Shaping a nanobody against the VWFC domain of von Willebrand factor

The starting design is a 123-residue nanobody that lays its framework and CDR3 loop against the VWFC domain of dog von Willebrand factor.

Target sequence: KVCVHRGTIYPVGQFWEEACDVCTCTDLEDSVMGLRVAQCSQKPCEDNCLSGFTYVLHEGECCGRCL

Starting design: QLQLQESGPGLVKPSETLSLTCTVSGGSISNGNTWWGWIRQPPGKGLEWIGDIDQSGSTNYNPSLENRVTISVDTSKNQFSLKLSSVTAADTAVYYCARILITNDGIRAPGVRGQGTLVTVSS

Here is the predicted structure of the unmutated complex.
């Protein structure tokens, strides 16, 4: 009921961030050693801006802001 | 701007039910395509997704907790809540409410979230 990801053990349902990705230990079974599968995806950002505002993302940041 | 605030007792006895409420201001829970949820962090451990709910009452729960978790929404009060039954010391954690964002791969992650509230399970 755990994932092993980059040498660290995570229980199912735990999530963590790596740079601009979010990762989670899923309940999907890996064929190897009976472990669960860790999955990572680009971190979702709150990028829907109200009318009159523009989403601005600066280099080196994971998420922008509405300005 | 959107703000979320946790409220509820900070001390719960073993075997009882942990109950928290999140009050949303600066936005509306009634808006579709938005998920509202709970995460927690036990002392010295990582962040764990508990579950989330949309405005219609449709829920998703962490499989490791789902038999003990109930999340509810009250759109008229712009609030949603967590009940976690049969608690033990392992449920001691800082609890956060959050808007839950979902990646294209289905990974759930907090967007805007509250400051968190410590709930201790102790006799």
């Amino acid at each position: 009921k755990v994932c092993v990801h980059r040498g660290t053990i995570y229980p199912v349902g735990q999530f963590w961030e790596e740079a601009c990705d979010v990762c989670t230990c899923t309940d999907l079974e890996d064929s190897v050693m009976g472990l669960r599968v860790a999955q990572c995806s680009q971190k979702p950002c709150e990028d829907n801006c109200l009318s009159g505002f523009t989403y601005v993302l600066h280099e080196g940041e994971c998420c922008g802001r509405c300005l | 701007q959107l703000q979320l605030q946790e409220s509820g007792p900070g001390l719960v006895k073993p075997s009882e039910t942990l109950s928290l409420t999140c009050t949303v201001s600066g936005g509306s829970i009634s808006n579709g395509n938005t998920w509202w949820g709970w995460i927690r962090q036990p002392p010295g451990k990582g962040l764990e997704w508990i579950g989330d709910i949309d405005q219609s009452g449709s829920t998703n729960y962490n499989p490791s907790l789902e038999n003990r978790v109930t999340i509810s929404v009250d759109t008229s009060k712009n609030q949603f809540s967590l009940k976690l039954s049969s608690v033990t010391a392992a449920d001691t954690a800082v609890y956060y409410c959050a808007r839950i964002l979902i990646t294209n791969d289905g990974i759930r992650a907090p967007g805007v979230r509250g400051q968190g509230t410590l709930v201790t399970v102790s006799s």

Numbering runs sequentially along each chain and follows no antibody scheme. In the binder's framework, Leu47 and Trp49 form backbone hydrogen bonds with target Phe15 and Gly13, respectively. They also gather around that phenylalanine with binder Ile39 and Pro110.

In CDR3, Ile107 lies across target Thr24, Gln39, Cys40 and Ser41, and Ala109 meets target Val22 and Pro44. Binder Leu101, Thr103 and Asp105 line the target from Ser41 to Glu46. That glutamate forms a salt bridge with binder Arg99 and a hydrogen bond with the backbone of binder Val112.

Every structure and effect on binding described here is a computed estimate, and none has been measured. Substitutions are always in the binder, and each variant is compared with the parent sequence, the best design up to that point.

1. Problem: What does Asn104→Lys/Ala109→Tyr do in CDR3? Solution: The variant comes out ahead in the prediction and becomes the parent sequence. Tyr109 keeps alanine's contacts with target Val22 and Pro44, reaches target Phe15 and Lys43, and hydrogen-bonds to target Glu17. Lys104 only grazes target Ser41. A ring with a polar tip plausibly suits this partly greasy, partly charged patch, although the two substitutions are not separated here.

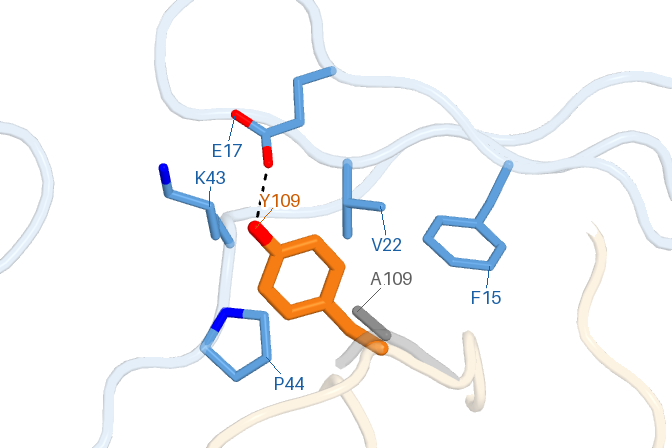
Ala109→Tyr, with the old side chain gray, the new one orange, and target Phe15, Glu17, Val22, Lys43 and Pro44 blue. In every panel, a dashed line is a polar contact in that particular model; the discussion ignores those that don't recur across predictions.

2. Problem: How does CDR3 take two amides, Leu101→Asn/Thr103→Gln? Solution: The prediction puts this variant far behind. In the parent sequence, Leu101 rests against target Pro44, Cys45 and Glu46, while Thr103 hydrogen-bonds to target Ser41. The variant cannot be placed reliably, so lost hydrophobic cover and an overlong side chain at 103 are only possible explanations.

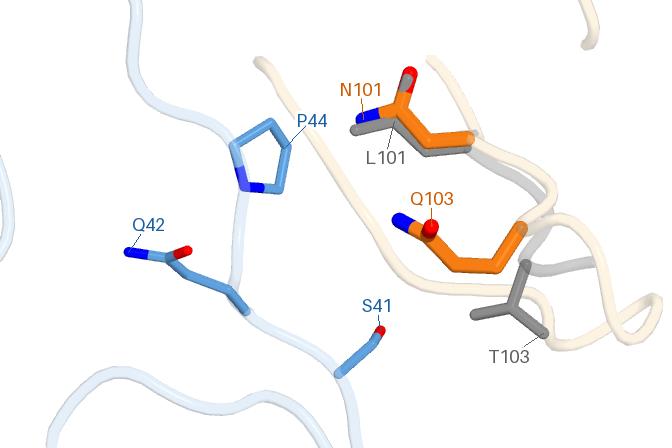
Leu101→Asn/Thr103→Gln near target Ser41, Gln42 and Pro44, with the old binder overlaid on the new pose.

3. Problem: What follows from Asn31→Ile/Gly32→Ser/Asn33→Gly/Asp105→Lys? Solution: It comes out about level, and the parent sequence stays. The three CDR1 positions make no lasting target contact before or after. In CDR3, Lys105 trades aspartate's hydrogen bond to target Ser41 for one to the backbone of target Cys40. Binder Pro63 gains contact with target Val12, while binder Leu101 loses target Cys45.

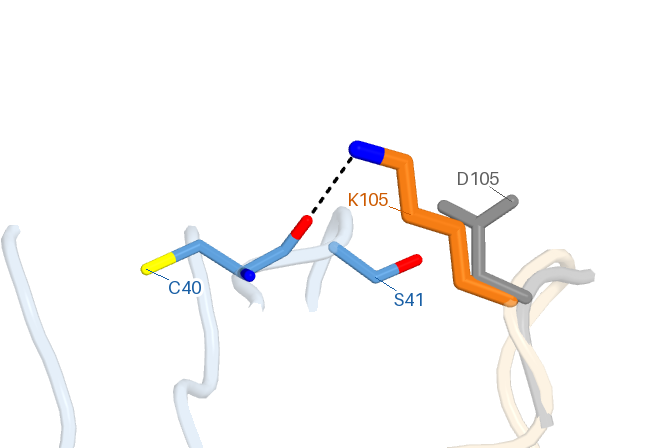
Asp105→Lys beside target Cys40 and Ser41.

4. Problem: What happens with two rings in CDR3, Thr103→Tyr/Gly111→His? Solution: This variant falls far behind in the prediction, with no dependable pose. Thr103 sits against target Ser41 and Pro44 in the parent sequence, and Gly111 just brushes target Glu46. Either site may lack room for a ring, or the loop may need glycine's flexibility.

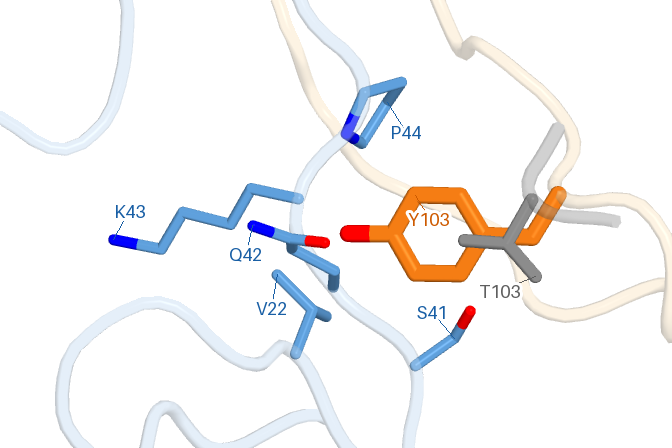
Thr103→Tyr with target Val22, Ser41, Gln42, Lys43 and Pro44.

5. Problem: Where does Asn31→Ile/Asn33→Gly/Thr34→Asp/Asp105→Lys land? Solution: It finishes roughly even with the parent sequence and is not kept. The CDR1 positions stay out of steady contact, and Lys105 again bonds to the backbone of target Cys40. Binder Pro63 picks up target Val12, perhaps offsetting two losses: binder Leu101's contact with target Cys45 and binder Val112's backbone bond to target Glu46.

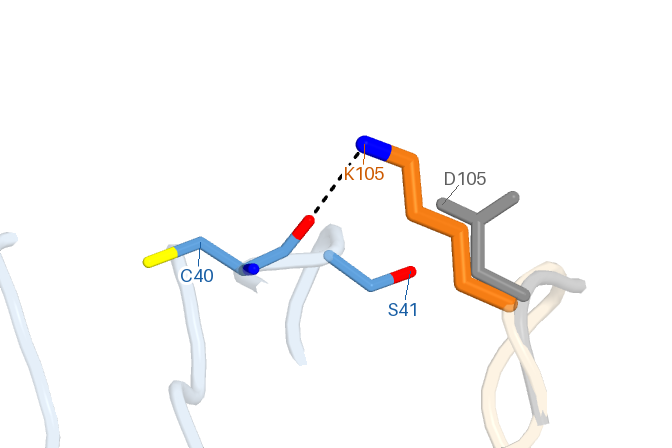
Asp105→Lys with target Cys40 and Ser41.

6. Problem: How does Asn31→Ser/Gly32→Ser/Asn33→Gly/Tyr109→Ala compare? Solution: It comes out behind in the prediction. Ala109 still touches target Val22 and Pro44 but cannot reach target Phe15, Glu17 or Lys43. Binder Leu101, Ile107 and Val112 also give up interactions. The missing ring is a tempting explanation, but the CDR1 substitutions may contribute even without steady target contacts.

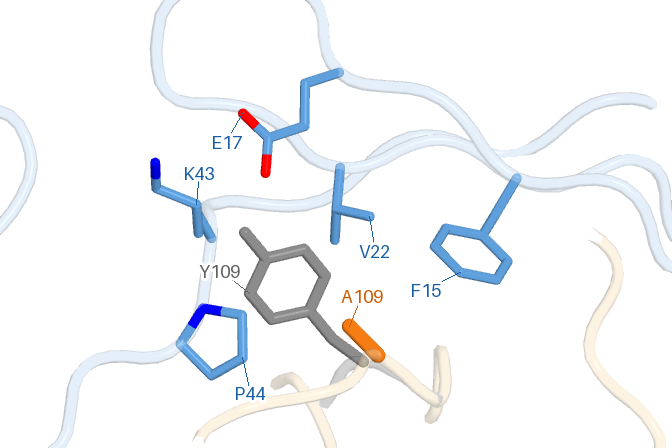
Tyr109→Ala among target Phe15, Glu17, Val22, Lys43 and Pro44.

7. Problem: What comes of a more hydrophobic CDR3, Thr103→Leu/Tyr109→Phe/Pro110→Met/Gly111→Tyr? Solution: The variant trails far behind, and its modelled placement is uncertain. It removes the hydroxyls that bond to target Ser41 and Glu17, along with the proline that rests on target Phe15. Replacing a neighbouring proline and glycine may also reshape the loop, but no single cause can be picked out.

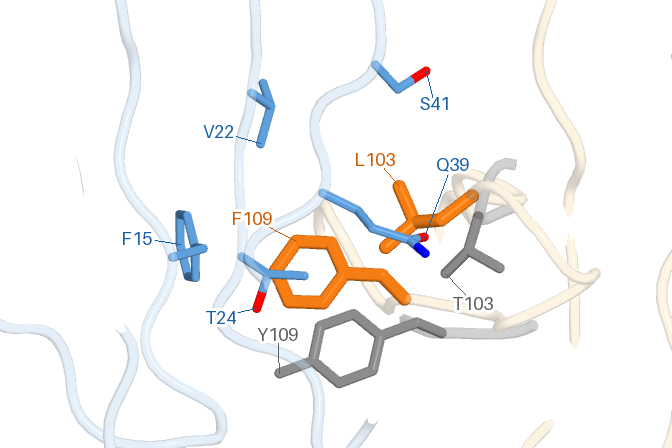
Thr103→Leu/Tyr109→Phe near target Phe15, Val22, Thr24, Gln39 and Ser41, with the old binder overlaid on the new pose.

8. Problem: How does Asn31→Ser/Tyr109→His fare? Solution: In the prediction it ends up far behind. Ser31 makes no steady contact, and His109 keeps only target Val22 and Pro44, losing the hydrogen bond to target Glu17. Binder Leu101, Ile107 and Val112 lose the same interactions as in variant 6. The contacts do not explain why this drop is larger.

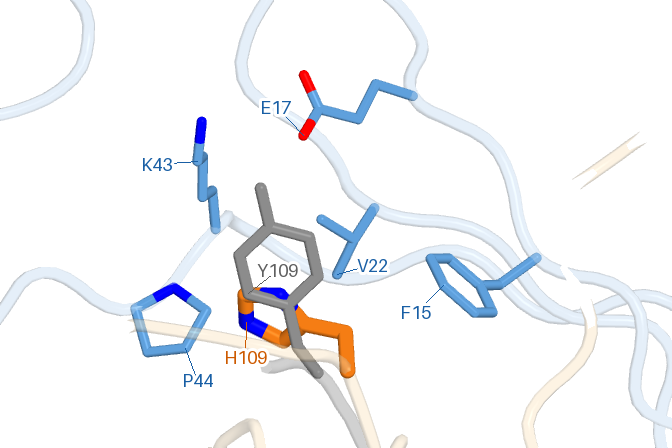
Tyr109→His among target Phe15, Glu17, Val22, Lys43 and Pro44.

9. Problem: What is the effect of Thr34→Asp/Tyr109→Ala? Solution: The prediction is about level, so the parent sequence stands. Ala109 again gives up the ring's contacts, and binder Ile107 loses target Val22, but binder Leu101 and Val112 keep their interactions this time. Asp34 has no steady target contact and might compensate indirectly. Losing Tyr109 evidently does not always carry a net predicted cost.

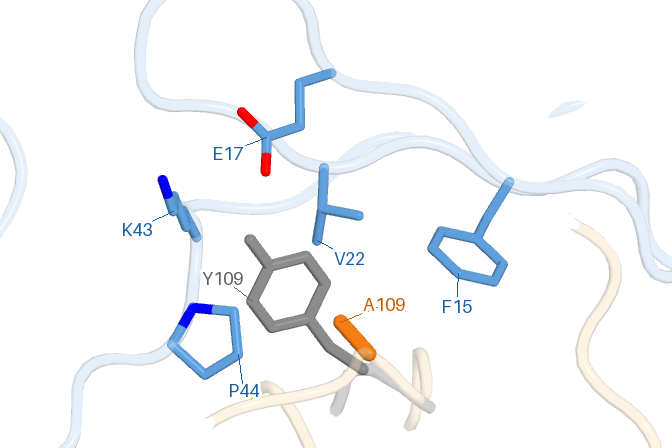
Tyr109→Ala beside target Phe15, Glu17, Val22, Lys43 and Pro44.

10. Problem: Which way does Asp105→Ile/Gly111→Asn move the design? Solution: It drops behind in the prediction. Ile105 still touches target Ser41, but its side chain cannot hydrogen-bond. Asn111 gains a bond to target Glu46, yet binder Leu101, Thr103 and Tyr109 lose contact with target Cys45, Pro44 and Phe15, respectively. The new bond may not repay a looser fit along the loop.

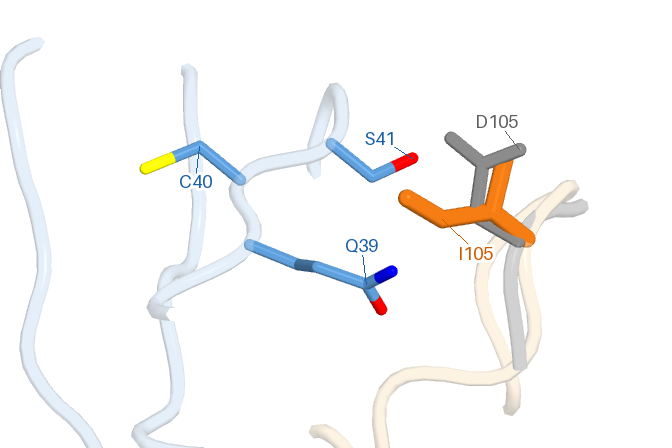
Asp105→Ile near target Gln39, Cys40 and Ser41.

11. Problem: What do two tyrosines, Asp105→Tyr/Arg108→Tyr, bring to CDR3? Solution: They leave the variant far behind, without a trustworthy predicted pose. In the parent sequence, Asp105 hydrogen-bonds to target Ser41 and Arg108 only skims target Phe15. Exchanging two charges for bulky rings might alter the loop's shape, though no contacts are available to confirm it.

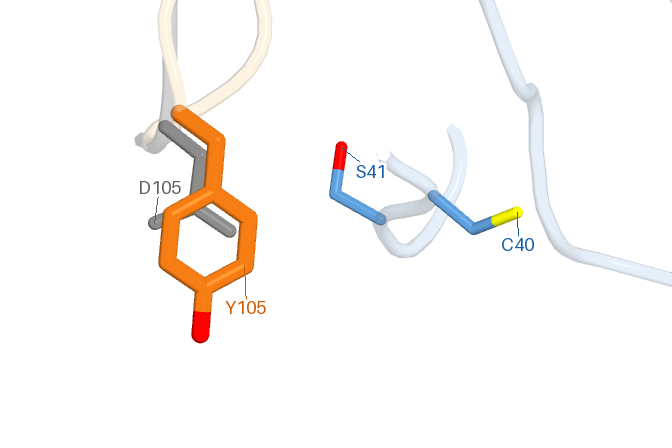
Asp105→Tyr beside target Cys40 and Ser41.

12. Problem: How does Gly32→Ser/Asn33→Gly/Thr34→Asp/Asp105→Lys turn out? Solution: This combination comes out ahead in the prediction, and all four substitutions enter the parent sequence. Lys105 lies along target Ser41 and bonds to the backbone of target Cys40, while the CDR1 positions still make no steady contact. Unlike variants 3 and 5, this one keeps binder Asn31 and loses no contacts elsewhere. All three carry Lys105, so the gain appears to depend on the accompanying CDR1 sequence.

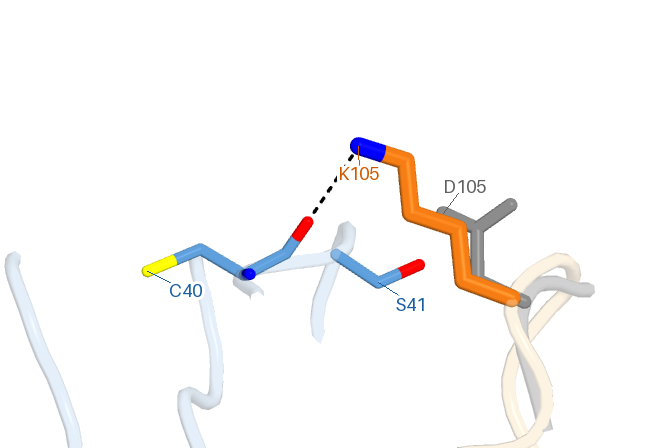
Asp105→Lys next to target Cys40 and Ser41.

13. Problem: What results from Thr103→Ser/Val112→Tyr? Solution: The variant edges slightly ahead in the prediction and becomes the parent sequence. Ser103 preserves the hydrogen bond to target Ser41 and the contact with target Pro44. Tyr112 bonds to target Glu46 through its backbone, as valine does, and binder Ile107 gains target Cys23. A small hydroxyl side chain seems sufficient at 103, though either substitution could supply the gain.

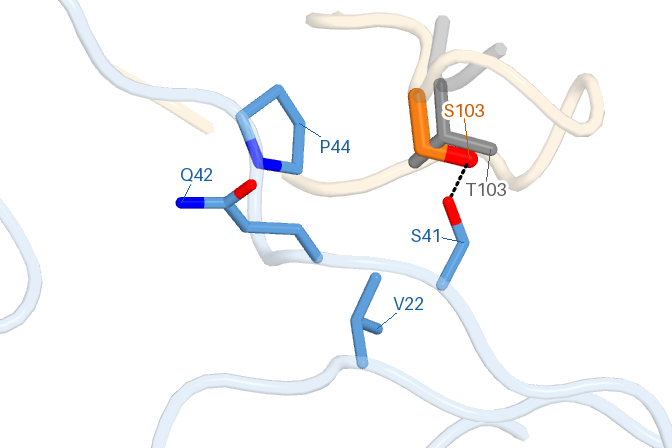
Thr103→Ser with target Val22, Ser41, Gln42 and Pro44.

14. Problem: What does Ile102→Tyr/Lys104→Asn change? Solution: The design comes out far behind in the prediction. Before and after, these positions only graze target Pro44 and Ser41, respectively. Binder Asn62 gains a bond to the backbone of target Val12, but binder Lys105 loses its bond to target Cys40, and binder Ile107 and Tyr109 lose target Cys23 and Phe15. This suggests an indirect shift in how CDR3 sits.

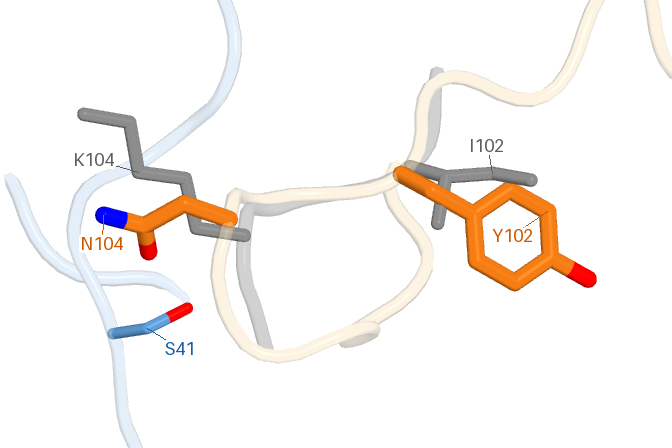
Ile102→Tyr/Lys104→Asn near target Ser41.

15. Problem: What if Lys104→Asn/Tyr112→Val restores two starting residues? Solution: The prediction hardly moves, and the parent sequence is retained. Asn104 brushes target Ser41, and Val112 keeps the backbone bond and contact with target Glu46. Since Asn104 is tolerated here, Tyr102 becomes the likelier cause of the drop in variant 14.

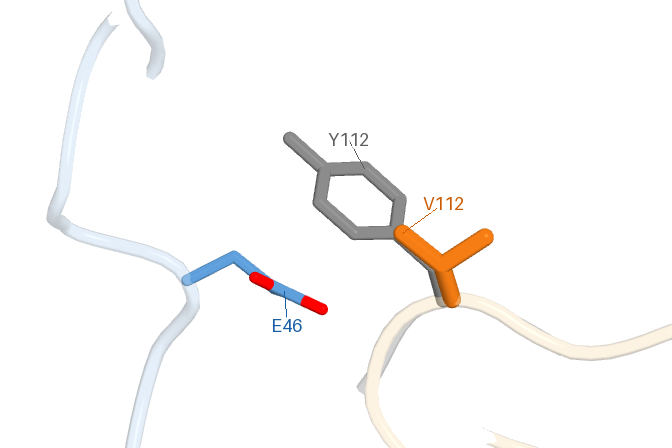
Tyr112→Val beside target Glu46.

16. Problem: Where does Gln55→Tyr/Lys105→Asp/Tyr109→Ala/Tyr112→Val finish? Solution: The prediction places it behind the parent sequence. Position 55, in CDR2, makes no steady contact either way. Asp105 bonds to target Ser41 in place of Cys40, Ala109 loses target Phe15, Glu17 and Lys43, and Val112 retains only its backbone bond to target Glu46. A smaller CDR3 footprint may be responsible.

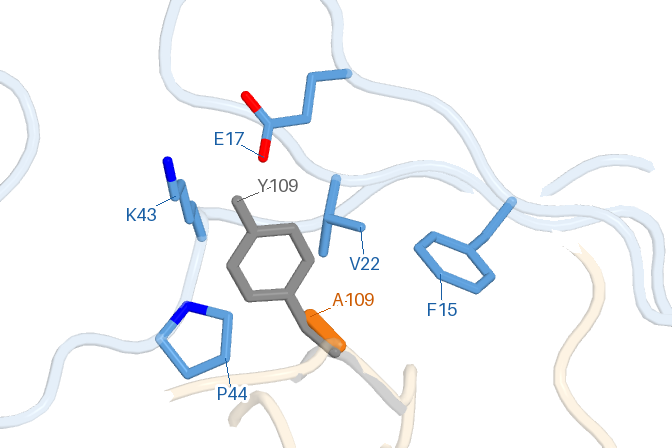
Tyr109→Ala with target Phe15, Glu17, Val22, Lys43 and Pro44.

17. Problem: How does the interface respond to Ile107→Tyr/Pro110→Tyr? Solution: The variant lands far behind, and the prediction settles on no reliable arrangement. In the parent sequence, Ile107 nestles among target Val22, Cys23, Thr24, Gln39 and Cys40, while Pro110 leans on target Phe15. Tyrosines may be too large for these sites, and removing proline may loosen the loop.

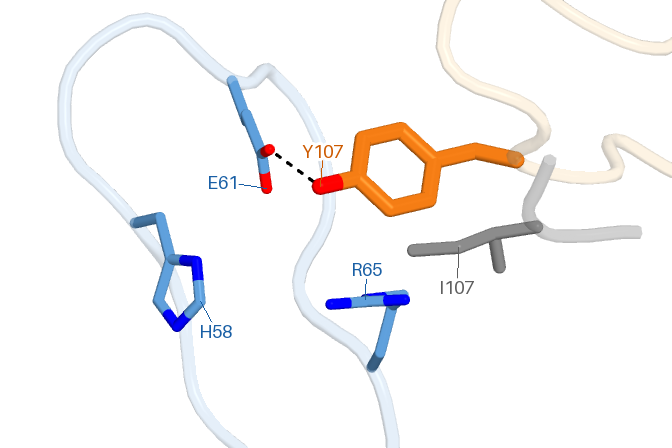
Ile107→Tyr near target His58, Glu61 and Arg65, with the old binder overlaid on the new pose.

18. Problem: What happens with Tyr109→His/Tyr112→Val? Solution: It comes out behind in the prediction. His109 hydrogen-bonds to target Glu17 this time and keeps most of tyrosine's contacts, but no longer fits snugly against that glutamate. Val112 keeps only its backbone bond to target Glu46. Because valine is tolerated in variant 15, the smaller, more polar ring at 109 is the likelier cause.

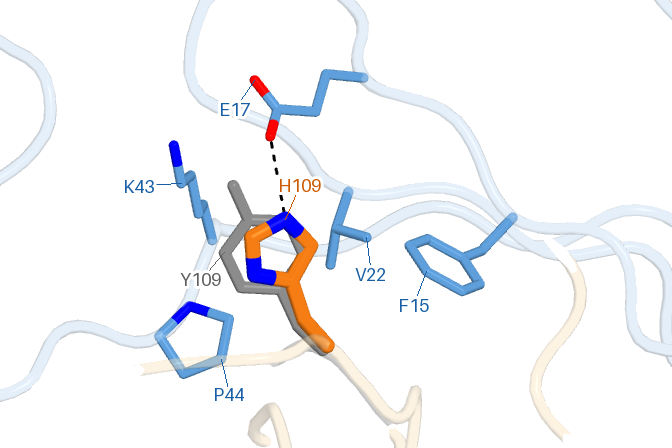
Tyr109→His with target Phe15, Glu17, Val22, Lys43 and Pro44.

The best design overall is variant 13, which comes out far ahead of the start in the prediction and has a confidently modelled interface. It carries Gly32→Ser/Asn33→Gly/Thr34→Asp/Thr103→Ser/Asn104→Lys/Asp105→Lys/Ala109→Tyr/Val112→Tyr.

Final design: QLQLQESGPGLVKPSETLSLTCTVSGGSISNSGDWWGWIRQPPGKGLEWIGDIDQSGSTNYNPSLENRVTISVDTSKNQFSLKLSSVTAADTAVYYCARILISKKGIRYPGYRGQGTLVTVSS

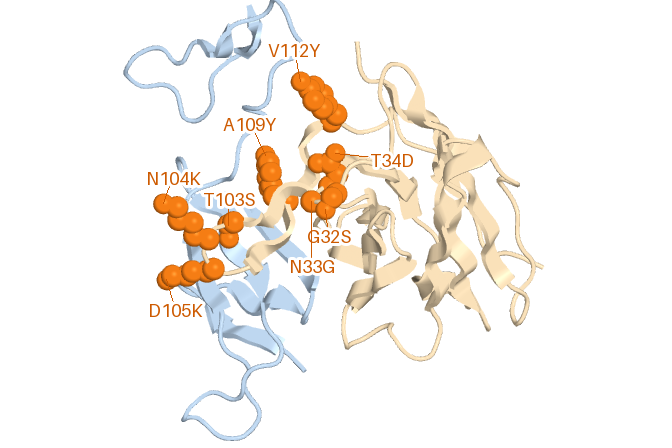
The final complex, with the target pale blue, the binder pale orange, and side chains that differ from the start as orange spheres.

The predictions favor a binder that holds this target with both framework and CDR3. Binder Ile39, Leu47, Trp49 and Pro110 give target Phe15 hydrophobic company, backbone bonds pair the framework with that strand, and binder Arg99 answers the charge of target Glu46. The framework residues and Arg99 are never varied, so their value is inferred from the modelled structure alone.

Within CDR3, the favored pattern is leucine at 101, a small hydroxyl side chain at 103 for target Ser41, and isoleucine at 107 across the target's strands. At 109, tyrosine spans the hydrophobic patch and bonds to target Glu17. Variants with histidine there fall behind, and those with alanine at best draw level. Lysine at 105 reaches the target's backbone but comes out ahead only alongside binder Asn31, Ser32, Gly33 and Asp34. Position 112 bonds through its backbone and can take valine or tyrosine.

The predictions disfavor variants that put bulkier residues at binder positions 102, 103 or 107, place isoleucine or tyrosine at 105, or replace Pro110 or Gly111. Each of these changes comes with other substitutions, so the warnings apply most firmly to the combinations tried.